Researcher: The target is recombinase RecA from Thalassospira: MKNYIQAGSSLLFVNATGATIASGSPVVVGSQIGVAAVDIADGESGTVQMCDVFSLPKSAGSAIVQGDAVIFDVAASAFVPSSEAPAEGDIVGACTAWEAAESAATSVVVKINTGVGTVTPA

The starting nanobody, numbered sequentially along its chain, is: EVQLVESGGRLVRTGGSLRLSCAASGSISNIYEMGWFRQAPGKEREVVALIDPGKEKSWHADFVKGRFTISRDNAKNTVYLQMNSLKPEDTAVYYCAARVNYALDLYWGQGTQVTVSS

Modeller: All structures and binding effects here are computed predictions, and none is measured.

Researcher: Binder Asn101, in CDR3, only grazes target Val74, Ala75, Ala76 and Ser77. What does Asn101Tyr do?

Modeller: It is predicted to destabilize the complex, so the parent sequence stays as it is. The mutant has no reliable pose, which leaves its contacts unknown. A light contact need not mean spare room, and an aromatic ring may be too bulky beside this stretch of the target.

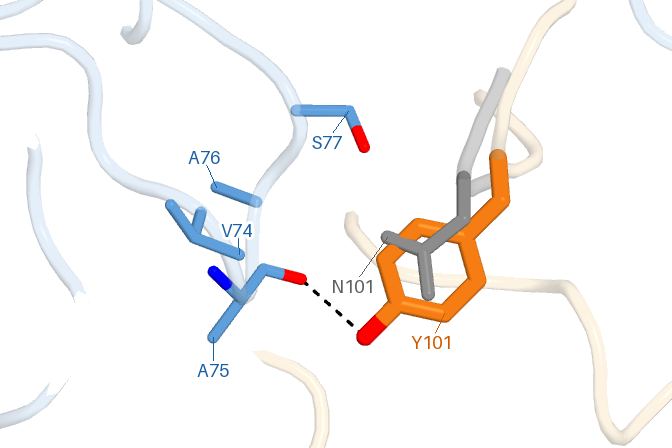
Asn101Tyr beside target Val74, Ala75, Ala76 and Ser77, with the old side chain gray, the new one orange and target residues blue. Each close-up shows one of several predicted models, with close polar atoms joined by dashes; the text goes by what most predictions agree on, which may be fewer bonds.

Researcher: What about Tyr32Phe/Leu104Gln? Binder Tyr32, in CDR1, rests against target Ala75 and Ala76, and binder Leu104, in CDR3, against target Pro57.

Modeller: Together they are predicted to destabilize the complex, and neither is kept. This mutant cannot be placed with confidence. One edit removes a hydroxyl and the other puts a flexible, polar amide where a hydrocarbon met a proline ring. Either or both could be responsible.

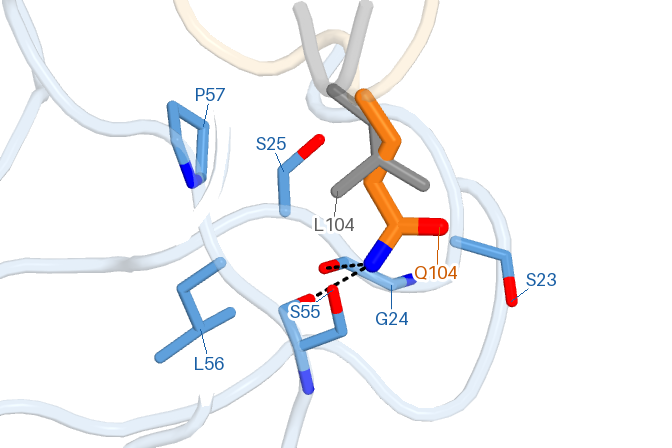
Leu104Gln near target Gly24, Ser25 and Pro57.

Researcher: Binder Asn30, in CDR1, has no consistent contact with the target. Does Asn30Ser matter?

Modeller: Predicted stability is essentially unchanged, and the parent sequence keeps asparagine. Serine finds no lasting partner either, although binder Leu104 now meets target Gly24. Exchanging small polar residues away from the contact surface probably costs and gains little.

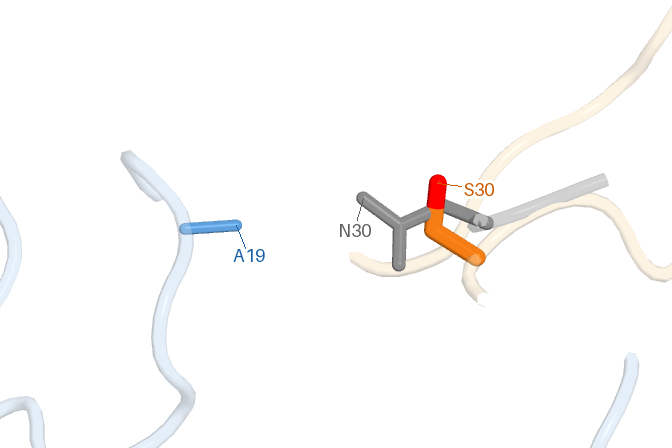
Asn30Ser, shown with target Ala19.

Researcher: Consider Glu33Asp/Tyr102Ile. Binder Glu33, in CDR1, brushes target Ser59 and Ala60. Binder Tyr102, in CDR3, lies against target Thr17 and Ile21, and its backbone hydrogen-bonds to target Ser25, Ser77 and the backbone of Ala22. How does this mutant fare?

Modeller: It is predicted to destabilize the complex and is dropped. No dependable pose emerges. Isoleucine is hydrophobic but lacks the broad ring, and its branching near the main chain might disturb those hydrogen bonds. The shorter acid at binder position 33 could also contribute.

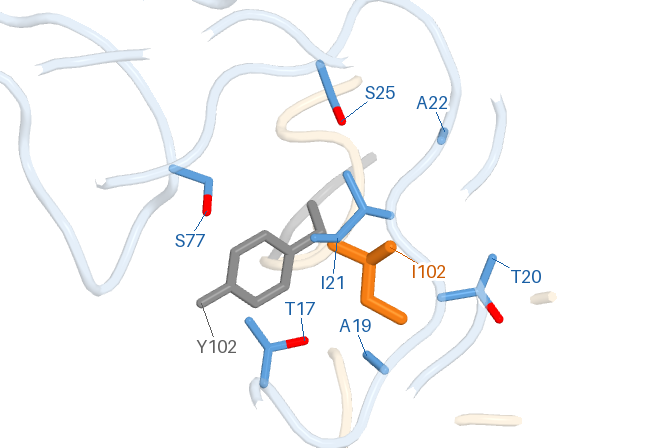
Tyr102Ile, with the mutant laid onto the earlier design's pose, among target Thr17, Ile21, Ala22, Ser25 and Ser77.

Researcher: And Leu104Tyr alone, where the binder's leucine touches target Pro57?

Modeller: The prediction is a destabilized complex, so leucine stays. The binding geometry is uncertain. Aromatic rings often stack well on proline, but only with room to line up, and this site may be too confined for tyrosine.

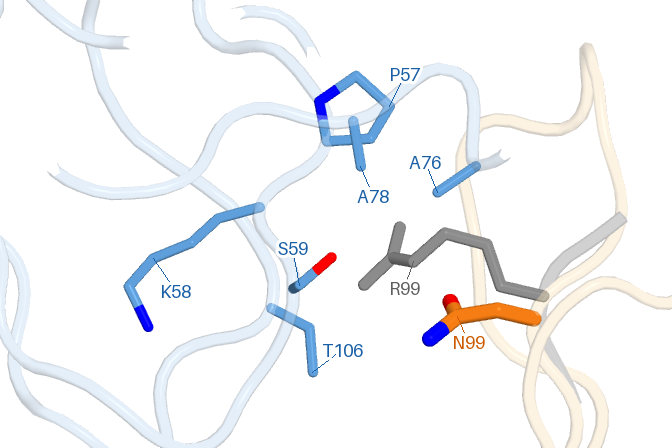
Arg99Asn among target Pro57, Lys58, Ala78 and Thr106.

Researcher: Take Trp59Tyr/Arg99Asn too, which comes just before Leu104Tyr and shares its parent sequence. Binder Trp59, in CDR2, covers target Gly61. Binder Arg99, in CDR3, touches target Ala78 and hydrogen-bonds to the backbones of target Lys58 and Thr106. What happens?

Modeller: This pair is predicted to destabilize the complex and, like Leu104Tyr, is discarded without a trustworthy pose. Asparagine may be too short to reach the carbonyls that arginine reaches, and tyrosine offers less surface than tryptophan. Their effects cannot be separated.

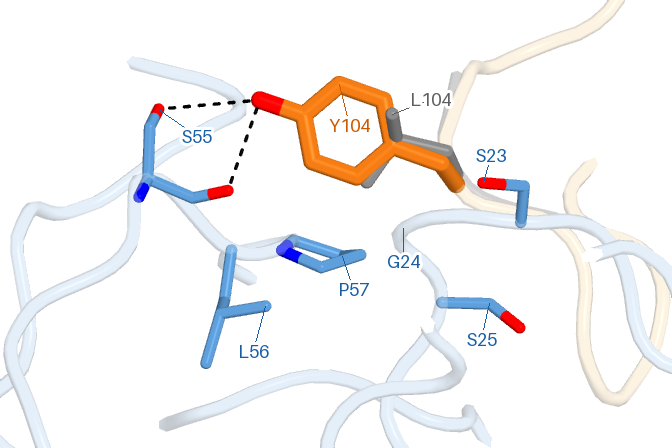
Leu104Tyr near target Gly24, Ser25, Leu56 and Pro57.

Researcher: Binder Ala103, in CDR3, makes glancing contact with target Ser25 and Pro57. What comes of Ala103Ser?

Modeller: It is predicted to leave stability about the same and is not adopted. Serine skims target Ala22 and Ser25. Binder Leu104 gains target Gly24, while binder Phe37 and Leu106 lose target Thr106, and binder Arg99 loses target Ala78. The added hydroxyl seems to find nothing useful to bond with.

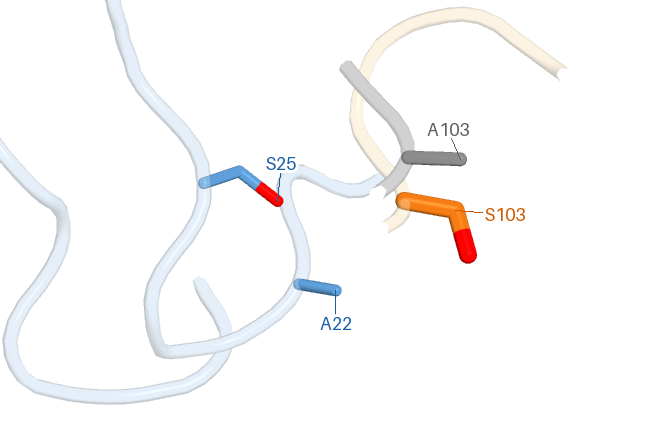
Ala103Ser beside target Ala22 and Ser25.

Researcher: In CDR2, binder Leu50 sits against target Ala60. What is the effect of Leu50Ser?

Modeller: No appreciable change is predicted, so the parent sequence stands. Serine scarcely reaches target Ala60, but binder Glu33, Arg99 and Leu104 pick up target Ser59, Pro57 and Gly24, respectively. Either the leucine contact is worth little or these gains offset its loss.

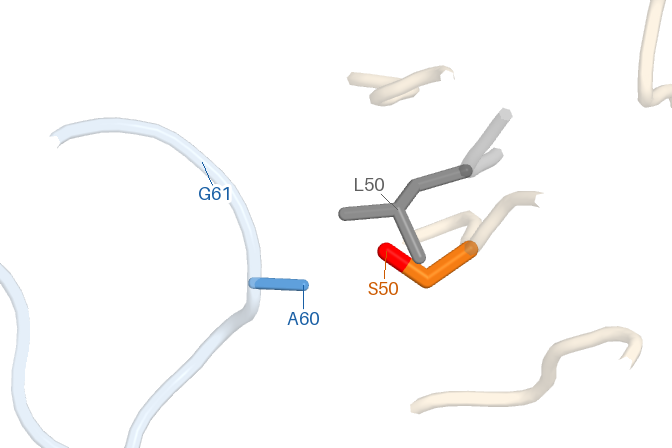
Leu50Ser beside target Ala60 and Gly61.

Researcher: Ala103Gln/Leu106His changes CDR3 in two places. Binder Ala103 lightly touches target Ser25 and Pro57, and binder Leu106 leans on target Thr106. What is the result?

Modeller: The pair is predicted to stabilize the complex, and this mutant becomes the parent sequence. Binder Gln103 grazes target Thr20, Ala22 and Ser25, and His106 keeps the contact with target Thr106. Binder Trp59, Arg99 and Leu104 gain target Ala104, Pro57 and Gly24, respectively, while binder Tyr32, Phe37 and Arg99 lose target Ala75, Thr106 and Ala78. Polar side chains may suit these hydroxyl-bearing target residues, but the contacts give no clear explanation, and neither edit can be credited alone.

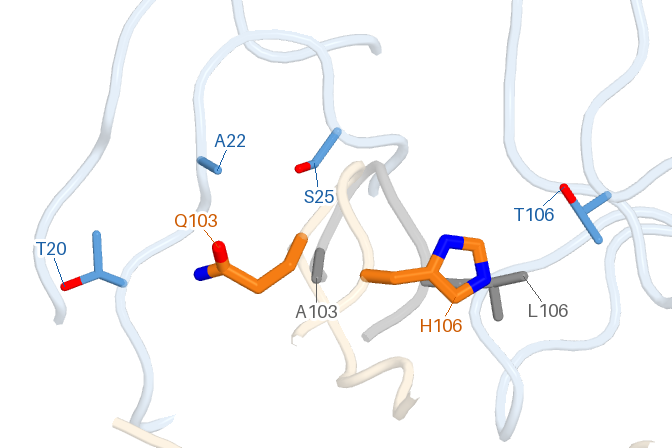
Ala103Gln/Leu106His with target Thr20, Ala22, Ser25 and Thr106.

Researcher: Binder Leu104 now nestles against target Gly24, Ser25 and Pro57. How does Leu104Tyr behave in this setting?

Modeller: Again it is predicted to destabilize the complex, and it is rejected. The pose is unresolved here too. The same result in two backgrounds strengthens the inference that this patch cannot accommodate a large ring.

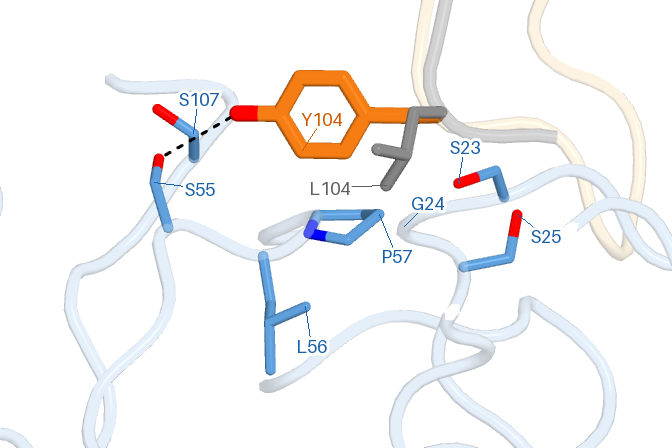
Leu104Tyr among target Gly24, Ser25, Pro57 and Ser107.

Researcher: Binder Tyr102 currently contacts target Thr17, Ile21 and Val27, with backbone hydrogen bonds to target Ala22 and Ser25. What about Tyr102Gln?

Modeller: That edit is predicted to destabilize the complex severely, so tyrosine remains. There is no credible pose to inspect. Glutamine could in principle make the same backbone bonds, which suggests that the ring matters, perhaps by covering a largely nonpolar patch and holding the loop in register. The earlier mutant with isoleucine here fits that reading.

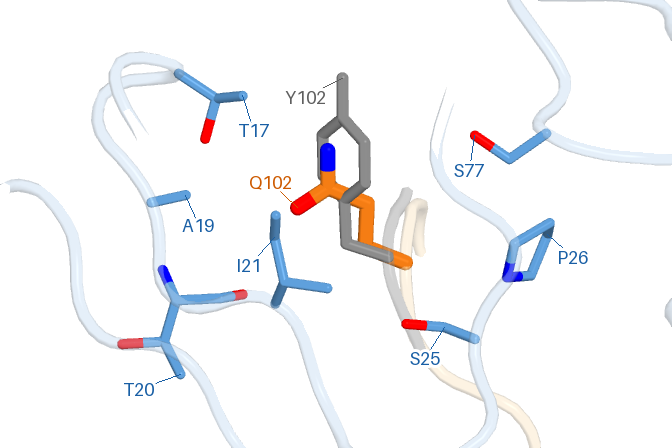
Tyr102Gln among target Thr17, Ile21, Ser25 and Ser77.

Researcher: Binder Tyr32 now touches target Ala76 and hydrogen-bonds to its backbone. What does Tyr32Val do?

Modeller: Valine is predicted to stabilize the complex and enters the parent sequence. It still rests on target Ala76, without the hydrogen bond. Meanwhile binder Arg99 moves its hydrogen bonds from the backbones of target Lys58 and Thr106 to those of Ala76 and Ser77. Removing the ring plausibly opens this spot to the arginine, so the benefit may come through a neighbour.

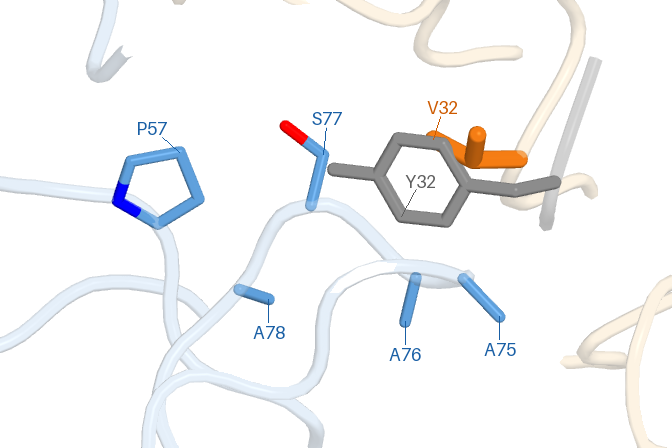
Tyr32Val near target Ala75, Ala76, Ser77 and Ala78.

Researcher: How about Gly54Pro/Leu104Val? Binder Gly54, in CDR2, has no persistent target contact, and binder Leu104 lies against target Gly24, Ser25 and Pro57.

Modeller: A stabilized complex is predicted, and both edits are carried forward. Binder Pro54 just reaches target Ala75, while Val104 keeps target Ser25 and Pro57 and gives up Gly24. Proline may stiffen CDR2, reducing the flexibility lost on binding, and compact valine may fit its patch more easily. Which matters more is unknown.

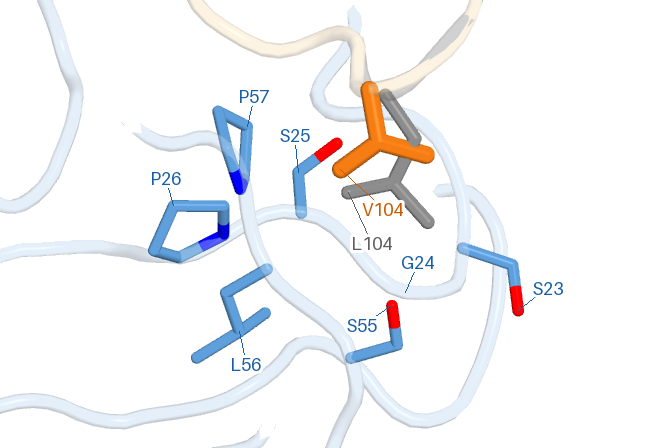
Leu104Val beside target Gly24, Ser25 and Pro57.

Researcher: Binder Asp52, in CDR2, sits near target Asp73, which is also negative. What follows from Asp52Asn?

Modeller: It is predicted to stabilize the complex and joins the parent sequence. Binder Asn52 settles against target Ala76, and binder Lys55 now contacts target Asp73. Asparagine has nearly the same shape without the charge, so it probably relieves repulsion and may leave the lysine freer to approach the target's acid.

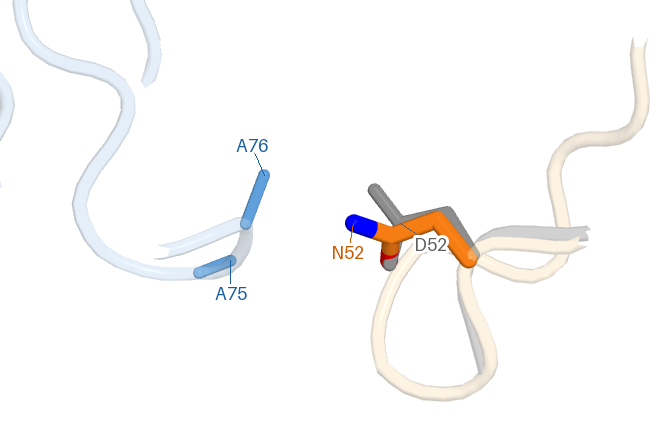
Asp52Asn beside target Ala75 and Ala76.

Researcher: Binder Leu50 by now only brushes target Ala60 and Thr106. What is predicted for Leu50Arg?

Modeller: It is predicted to destabilize the complex greatly, and leucine is retained. The new contacts look attractive: arginine lies against target Ser59, hydrogen-bonds to the backbone of target Ala60 and forms a salt bridge with target Glu84. Binder Glu33 also bonds to target Ser59, and binder Phe37 meets target Ala60. However, binder Asn52, Lys55 and Trp59 lose their packing against target Ala76, Asp73 and Ala60, respectively. Fitting in a long, charged side chain may displace CDR2, though the contacts alone do not explain so large a penalty.

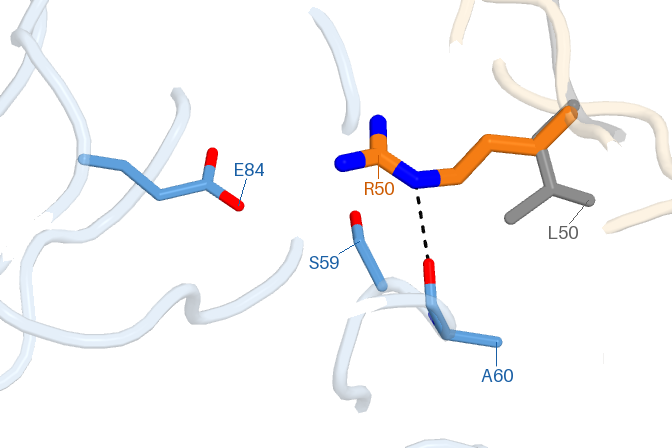
Leu50Arg, with the old binder laid onto the new pose, near target Ser59, Ala60 and Glu84.

Researcher: And Ile28Thr/Val104Thr? Binder Ile28, in CDR1, makes no regular target contact, while binder Val104 touches target Ser25 and Pro57.

Modeller: Stability is predicted to stay much the same, so neither edit is taken up. Binder Thr28 also lacks a steady partner, and Thr104 keeps only target Pro57. Threonine resembles valine in shape, hinting that size matters more here than strict hydrophobicity, although the two edits could mask each other.

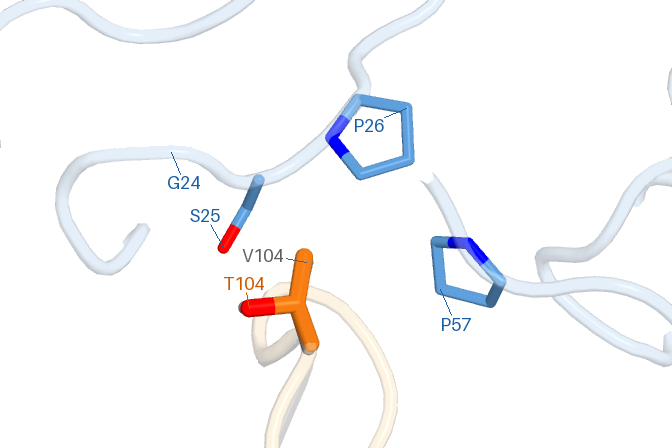
Val104Thr beside target Gly24, Ser25, Pro26 and Pro57.

Researcher: Which design comes out best overall?

Modeller: The one carrying Tyr32Val/Asp52Asn/Gly54Pro/Ala103Gln/Leu104Val/Leu106His. These edits are predicted to stabilize the complex greatly relative to the start, and the modelled interface is a confident one. Its sequence is: EVQLVESGGRLVRTGGSLRLSCAASGSISNIVEMGWFRQAPGKEREVVALINPPKEKSWHADFVKGRFTISRDNAKNTVYLQMNSLKPEDTAVYYCAARVNYQVDHYWGQGTQVTVSS

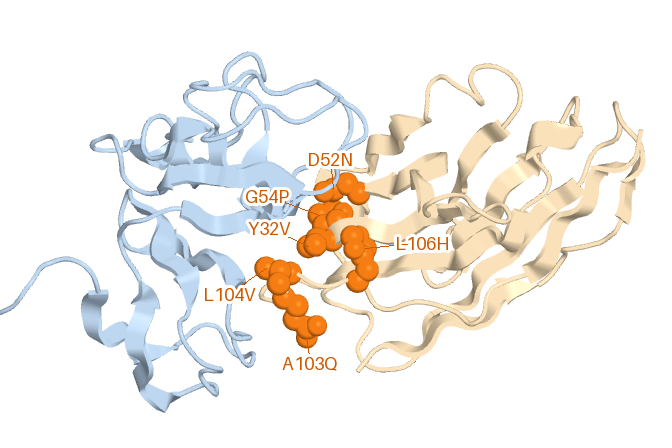
The whole final complex, with the target pale blue, the binder pale orange and side chains that differ from the start as orange spheres.

Researcher: What does this target want from a binder?

Modeller: The predictions favor an interface built around CDR3. Binder Tyr102 has the strongest support, with its ring on target Thr17 and Ile21 and its backbone bonded to target Ala22 and Ser25. Binder position 104 suits a modest, branched side chain such as valine against target Pro57. Binder Arg99 reaches the backbones of target Ala76 and Ser77, the small polar Asn101 bonds to target Ser77, and Gln103 rests on target Ala22.

Outside CDR3, they favor a small hydrophobic residue at binder position 32 and a neutral amide at 52, both against target Ala76. Binder Lys55 forms a salt bridge with target Asp73, and binder Trp59 spreads over target Ala60, Gly61 and Ala104, although no mutant isolates either role.

The predictions argue against tyrosine at binder positions 101 and 104, losing the ring at 102, a negative charge near target Asp73, and arginine at binder position 50, even with the salt bridge it offers.